Side chain swaps in a minibinder for phosphocarrier protein NPr

The target is phosphocarrier protein NPr from Rhodobacterales.

Target sequence: MATRTLEIVNEKGLHARASAKFAETVERFDAAATVRRDGLQAAGDSIMGLLMLAAARGTKIDVETTGPEAEPLMQALADLIGDFFGEGM

Starting binder sequence: SRPMDILGAQVRALTRENKRRIRAIEALEGKISPGDYERRLDNLFAEMDGRAQAFIAMVAAIVKANQ

In silico complex, binder last:
């Protein structure tokens, strides 16, 4: 199990395209993720759940990963978010 | 609560539908023009963003009604 607080840095935040990339990333690993923001919670493979967190640019989210590949999943999610979900901004 | 249980089921159903629709468009990559491919993805993601905003507003209304 791994836990980290990550900051949303892309201009559009955790909008639909970003949430889909987040969920796709989770699905590549033998692991699960739970994302929490301000009392709200979503499964990391739930695009609508992630969207409902309404995590805009500058928002901090708490991510917990579990399962055999919990640590490489956490690193991949941190890299994805830090790379602006591949959006260039 | 019962309203939150119904919302949970709707969120799960929407997630399955959205994943299915994304995969269907992704299967067309290389089979339709790049512009048409991007337009289909843009339209789908815009729809998903709009539905999420409506859903957030509905949840907020339910929470307020219970205060």
């Amino acid at each position: 199990m791994a836990t980290r607080t990550l900051e949303i840095v892309n201009e559009k935040g955790l909008h639909a395209r970003a949430s889909a990339k987040f969920a796709e990333t989770v699905e590549r690993f033998d692991a699960a993720a739970t994302v929490r923001r301000d009392g709200l919670q979503a499964a990391g493979d739930s695009i609508m759940g992630l969207l409902m967190l309404a995590a805009a640019r500058g928002t901090k989210i708490d991510v917990e990963t579990t399962g055999p590949e919990a640590e490489p999943l956490m690193q991949a999610l941190a890299d994805l978010i830090g790379d602006f979900f591949g959006e260039g901004m | 609560s019962r309203p939150m249980d119904i919302l949970g089921a709707q969120v799960r159903a929407l997630t399955r539908e959205n994943k299915r629709r994304i995969r269907a468009i992704e299967a067309l990559e290389g089979k339709i023009s790049p512009g048409d491919y991007e337009r289909r993805l843009d339209n789908l993601f815009a729809e998903m963003d709009g539905r999420a905003q409506a859903f957030i507003a509905m949840v907020a209304a339910i929470v307020k009604a219970n205060q």

All structures and outcomes here are computed predictions, not measurements, and real binding may differ.

Does aspartate in place of the binder's Asn43 reduce its affinity for the target? No, predicted affinity seems steady. Neither side chain makes lasting contact with the target from this spot on the second helix, which probably explains why the added negative charge matters little. The starting design remains the running best.

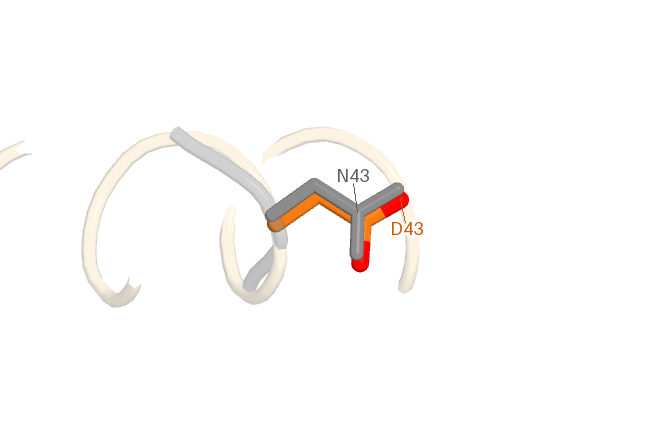
Aspartate in place of Asn43, with the old side chain gray and the new one orange; target residues, blue in close-ups, are too distant to be drawn here. Only one of the repeated predictions is pictured each time, with dashes for its possible hydrogen bonds; some don't hold up in repeat predictions, and the text doesn't count them.

Are glycine in place of Ala52 and aspartate in place of Phe55, together, expected to enhance or reduce affinity? They are expected to reduce it sharply. On the second helix, Ala52 rests against the target's Leu51 and Phe55 against its Met52, whereas the mutant cannot be placed reliably on the target. A charge facing this greasy patch is plausibly costly, but this mutant alone cannot separate the two swaps. The pair is dropped.

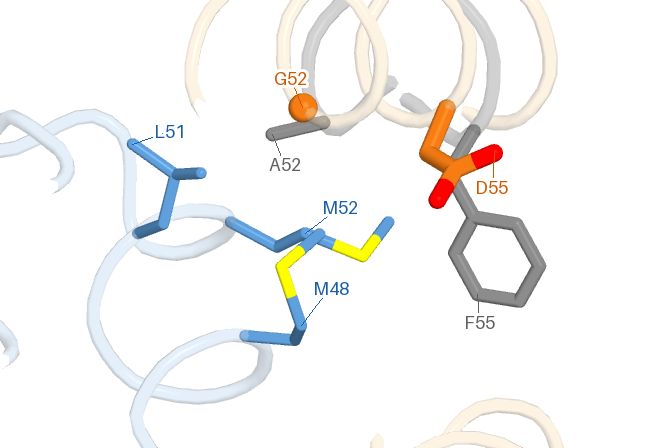
Glycine in place of Ala52 and aspartate in place of Phe55, with target Met48, Leu51 and Met52.

True or false: with phenylalanine in place of Val59, the binder holds the target less tightly than the running best does. False; predicted binding is roughly equal. Val59, late in the second helix, only grazes the target's Met52, and the larger ring finds no lasting partner. The binder's Thr15 gains contact with the target's Ile47, to no evident benefit, and valine stays.

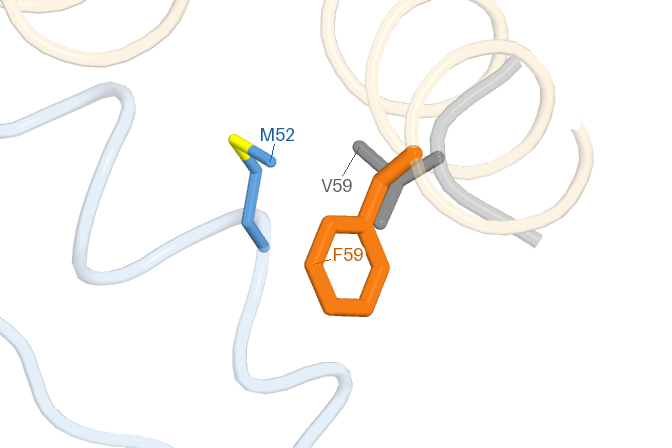
Phenylalanine in place of Val59, with target Met52.

Does threonine in place of Val11 lower affinity? No, computed affinity hardly moves. Threonine has much the same branched shape as valine, and from the first helix it leans on the target's Met48 as valine does. Elsewhere, binder Thr15 picks up target Ile47, while binder Arg23 loses its salt bridge to target Glu27. The swap is not kept.

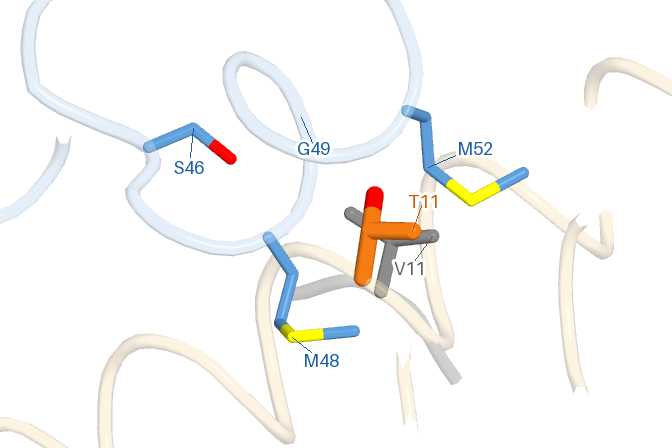
Threonine in place of Val11, with target Ser46, Met48, Gly49 and Met52.

Is tyrosine in place of Lys19 expected to be affinity-enhancing or affinity-reducing? It is expected to be reducing. Lys19, on the first helix, forms a salt bridge with the target's Glu27 and a hydrogen bond to the backbone of its Asp45. Tyrosine preserves the hydrogen bond and lies against the target's Ile47, but it has no positive charge to offer Glu27. That loss seems to outweigh the added packing, and lysine stays.

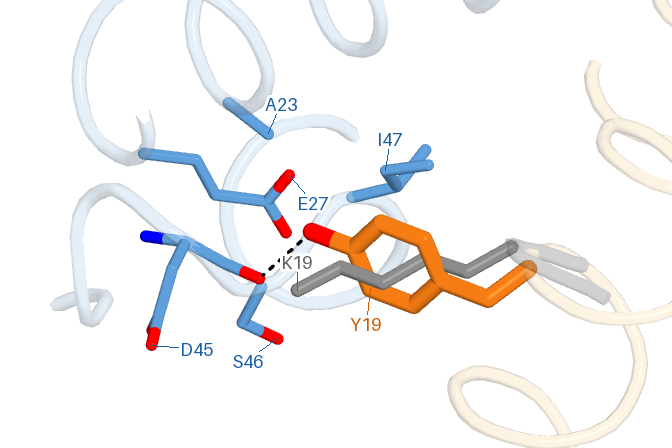
Tyrosine in place of Lys19, with target residues including Glu27, Asp45 and Ile47.

True or false: the mutant with leucine in place of Ala52 binds less tightly than the running best. True, it is predicted to bind far less tightly. Alanine's methyl group sits against the target's Leu51, and with leucine no dependable bound arrangement emerges. The likely reason is crowding, since even a hydrophobic surface cannot accept a hydrophobic side chain without room for it. Leucine is set aside.

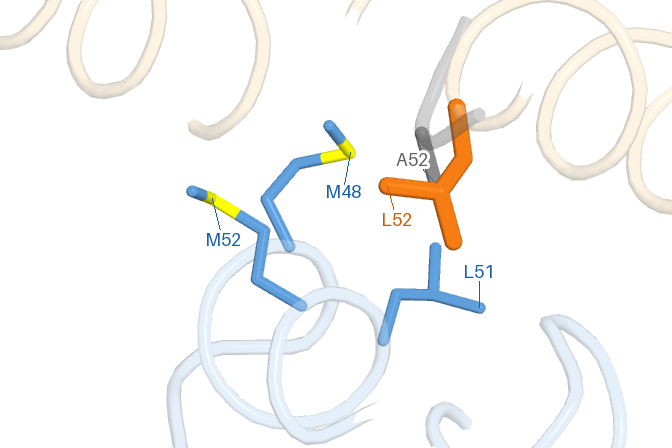
Leucine in place of Ala52, with target Met48, Leu51 and Met52.

Does glycine in place of Ala52, on its own, reduce affinity? No, predicted affinity increases, and this mutant becomes the running best. Where alanine presses on the target's Leu51, glycine only brushes that residue and the target's Met48. Glycine usually costs a helix some stability, but here less bulk may let the surfaces settle together, which also fits the leucine result. The earlier double mutant's setback now points to aspartate in place of Phe55.

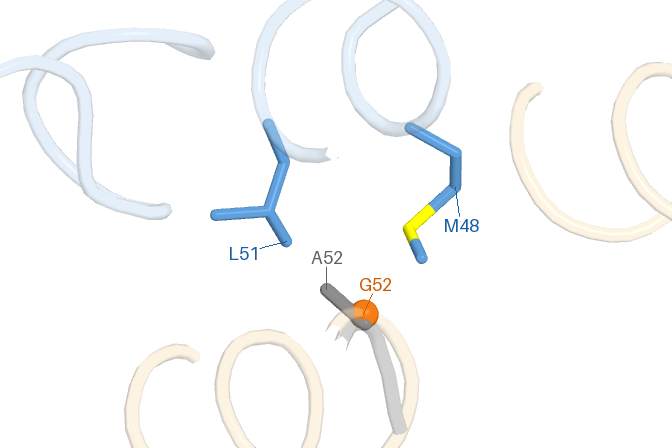
Glycine in place of Ala52, with target Met48 and Leu51.

Should isoleucine in place of the binder's own Met48 enhance or reduce affinity? It is expected to do neither. From the second helix, methionine reaches the target's Ala16 and Ile47. The shorter isoleucine keeps only Ala16, while binder Thr15 gains a hydrogen bond to the backbone of target Ile47. These changes may offset each other, and methionine is retained.

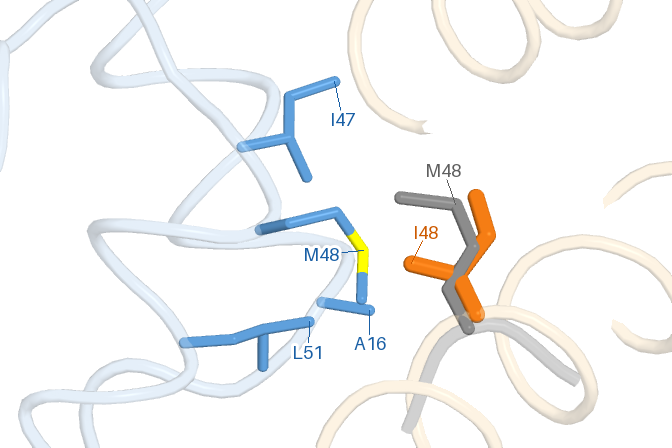
Isoleucine in place of binder Met48, with target Ala16, Ile47, Met48 and Leu51.

True or false: serine in place of Asp49 loosens binding relative to the running best. True, and the predicted loss is large. Asp49, on the second helix, nestles against the target's Ala16 and hydrogen-bonds to its backbone. With serine, the binder has no trustworthy position on the target. Serine may be too short to supply either the bond or the packing, and aspartate stays.

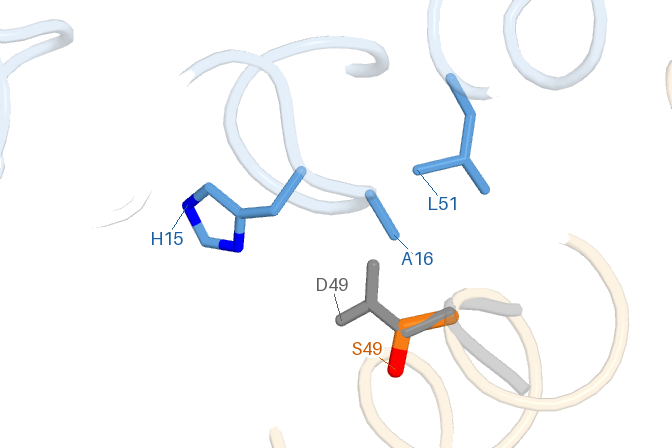
Serine in place of Asp49, overlaid on the earlier design's pose, with target His15, Ala16 and Leu51.

Do aspartate in place of Arg12 and leucine in place of Arg51, together, reduce affinity? No, modelled affinity rises, and both swaps enter the running best. Position 12, on the first helix, has no lasting target contact before or after. Position 51, on the second, just skims the target's Met48 either way, and binder Leu14 loses its packing on that methionine. The contacts do not explain the gain, and neither swap can be credited alone.

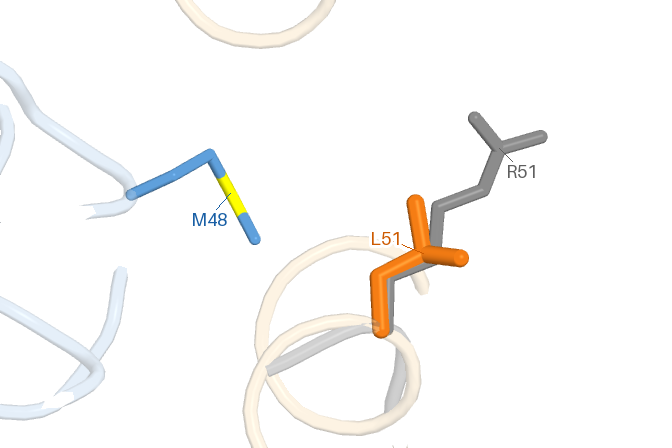
Leucine in place of Arg51, with target Met48.

Is glutamine in place of the binder's new Leu51 expected to enhance or reduce affinity? It is expected to enhance it, so glutamine is carried forward. Like leucine, it makes only glancing contact with the target's Met48, though binder Ile56 now meets the target's Ala54. A neutral polar side chain may suit the edge of the interface better than a greasy one, but the local contacts offer no clear reason.

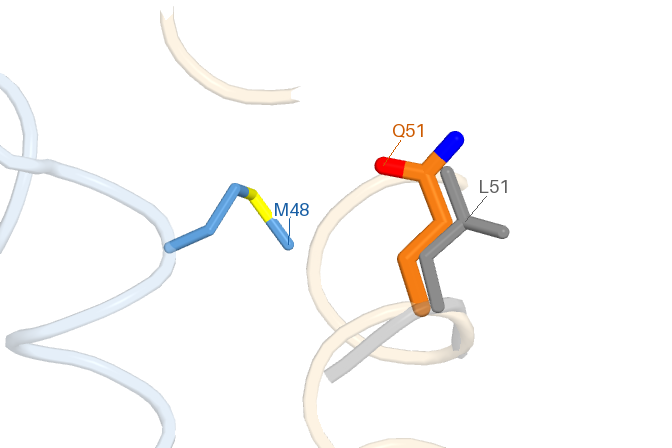
Glutamine in place of binder Leu51, with target Met48.

True or false: the mutant with alanine in place of Val11 binds less tightly than the running best. False; computed binding is about equal. Valine by now lies against both Met48 and Met52 of the target, which alanine scarcely reaches. A new hydrogen bond from binder Thr15 to the backbone of target Ile47 accompanies the swap. Valine's bulk seems dispensable, but with nothing gained, it stays.

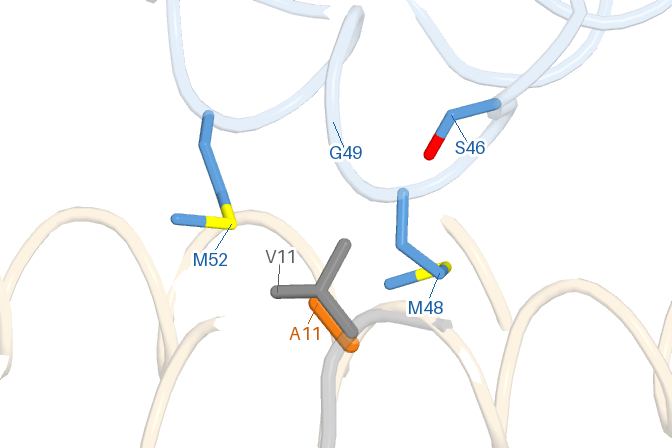
Alanine in place of Val11, with target Ser46, Met48, Gly49 and Met52.

Does glutamate in place of Asp42 weaken affinity? No, predicted affinity seems unchanged. Asp42, on the second helix, forms a salt bridge with the target's Arg17, while the longer glutamate makes only marginal contact with it. Either the bridge contributes little or a nearby negative charge is enough. The running best keeps aspartate.

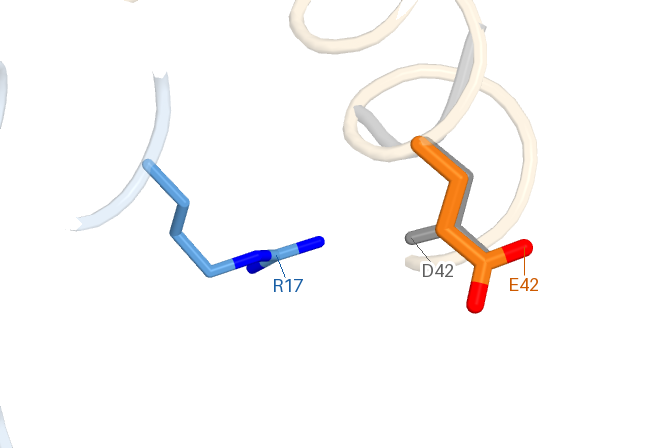
Glutamate in place of Asp42, with target Arg17.

Is aspartate in place of Phe45 expected to be affinity-enhancing or affinity-reducing? It is expected to be reducing. This second-helix ring covers the target's Ala16, Arg17 and Ala20. Aspartate gives up Ala20 but adds a salt bridge to Arg17, which binder Leu41 now also touches. Meanwhile, binder Val11, Met48 and Ile56 lose contact with target Met52, Ile47 and Ala54, respectively. A charge pair apparently cannot replace broad hydrophobic cover, and phenylalanine stays.

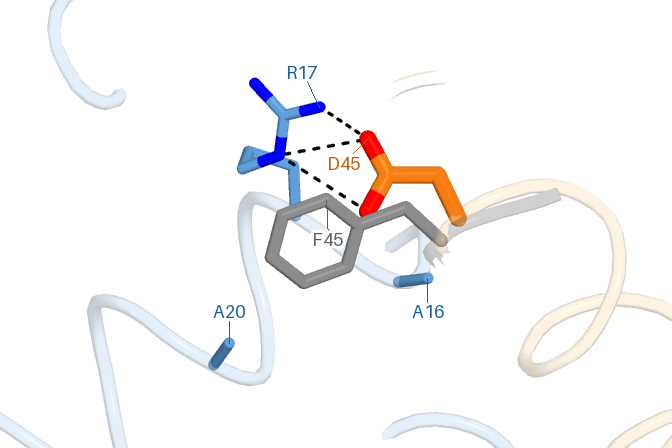
Aspartate in place of Phe45, with target Ala16, Arg17 and Ala20.

True or false: tyrosine in place of Leu14 gives looser binding than the running best. False; the two are predicted to bind similarly. In the running best, this first-helix leucine is again in contact with the target's Met48. Tyrosine only brushes that residue, and binder Ile56 parts from target Ala54. Neither loss appears to cost much, but the swap is not adopted.

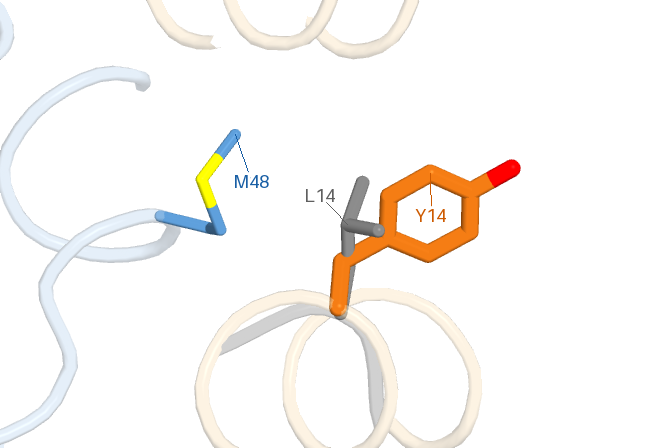
Tyrosine in place of Leu14, with target Met48.

Does proline in place of Val11 reduce affinity? Yes, predicted affinity falls. Valine's packing against the target's Met48 and Met52 dwindles to a light touch on Met48. Binder Ile56 loses target Ala54, while binder Thr15 gains a hydrogen bond to the backbone of target Ile47. Since alanine also sheds packing here and is tolerated, as is threonine, proline's tendency to distort a helix is the likelier cause. Valine remains.

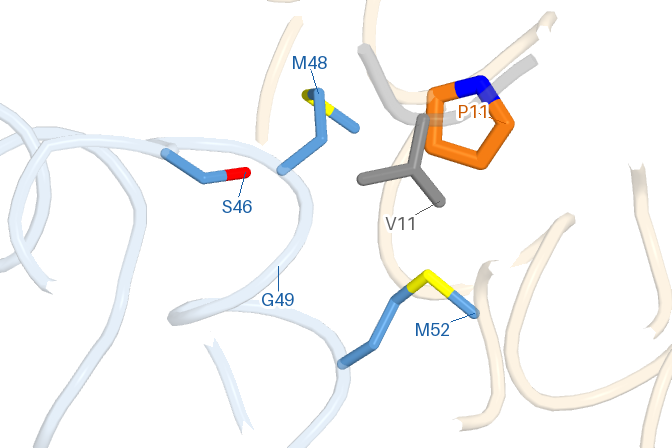
Proline in place of Val11, with target Ser46, Met48, Gly49 and Met52.

Should methionine in place of Asp49, combined with tryptophan in place of Val59, enhance or reduce affinity? The pair is expected to do neither. Methionine gives up the backbone hydrogen bond to the target's Ala16 but spreads over its His15, Ala16 and Leu51. Tryptophan contacts the target's Leu40 and Met52, as valine now does. Binder Val11 and Ile56 lose target Met52 and Ala54, respectively. Wider packing may compensate at position 49 in a way serine cannot, though the second swap leaves that uncertain. Neither is kept.

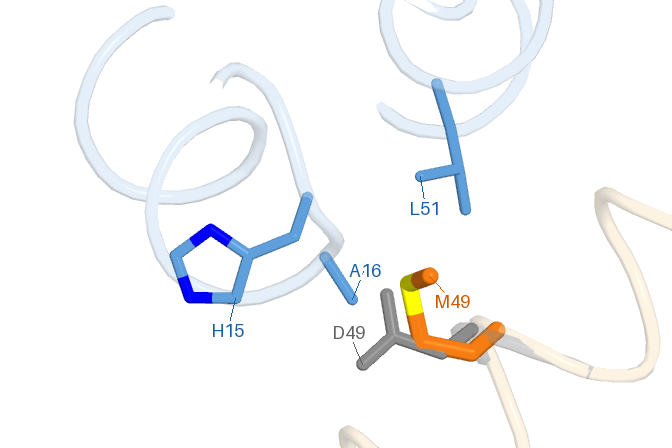
Methionine in place of Asp49, with target His15, Ala16 and Leu51.

True or false: the mutant with histidine in place of Val59 binds less tightly than the running best. False; it is predicted to bind more tightly and becomes the running best. Histidine keeps valine's contact with the target's Met52 but not with its Leu40, and binder Val11 and Ile56 again lose target Met52 and Ala54. The contacts leave this gain unexplained. A ring alone seems insufficient, since phenylalanine in an earlier design and tryptophan in a double mutant bring no benefit.

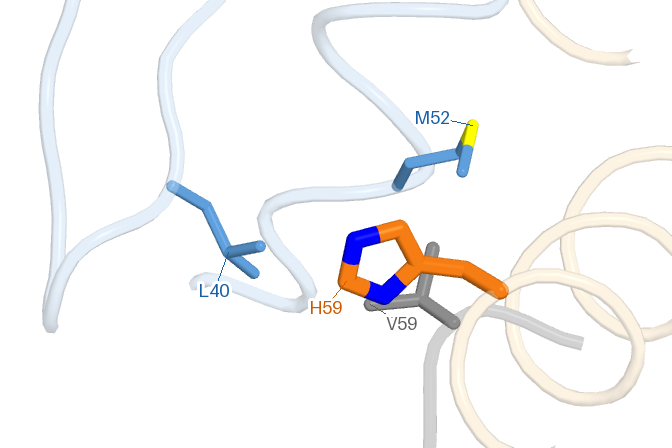
Histidine in place of Val59, with target Leu40 and Met52.

The best design overall carries Asp12, Gln51, Gly52 and His59. It is predicted to bind far better than the starting design, and its interface is modelled with confidence.

Final binder sequence: SRPMDILGAQVDALTRENKRRIRAIEALEGKISPGDYERRLDNLFAEMDGQGQAFIAMHAAIVKANQ

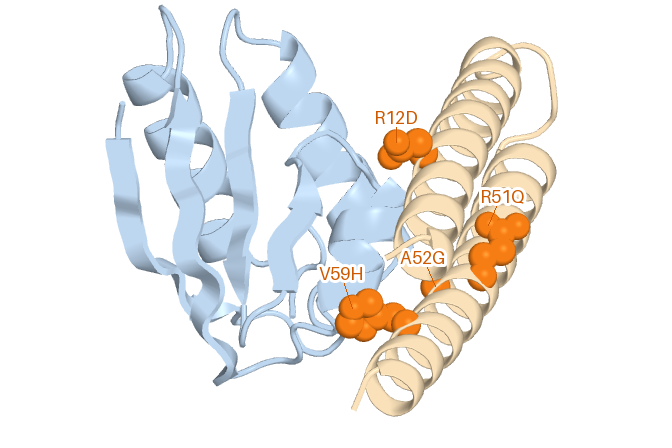
The whole final complex, with the target pale blue, the binder pale orange and the side chains that differ from the start as orange spheres.

The predictions favor a binder that covers two largely hydrophobic areas of this target. At one, binder Phe45 spreads over target Ala16, Arg17 and Ala20, while binder Met48 spans target Ala16 and Ile47. At the other, binder Val11, Leu14 and Phe55 gather around target Met48, and binder Phe55, Ile56 and His59 around target Met52. Between them, binder position 52 does best with glycine, the smallest residue. Glutamine is preferred at 51 and histidine at 59, for reasons the contacts do not settle, while Asp12 is never tested alone.

Polar contacts frame this packing. The predictions favor a positive side chain at binder position 19, facing target Glu27, and one at 49 that can reach target Ala16, through aspartate's hydrogen bond or perhaps methionine's packing. Binder Thr15 hydrogen-bonds to the backbone of target Met48, though no swap tests its worth. Binder positions 11, 14, 42, 43 and 48 tolerate some change. The swaps to avoid, according to the predictions, are aspartate for the ring at 45 and probably at 55, bulk at 52, serine at 49, loss of the charge at 19, and proline at 11.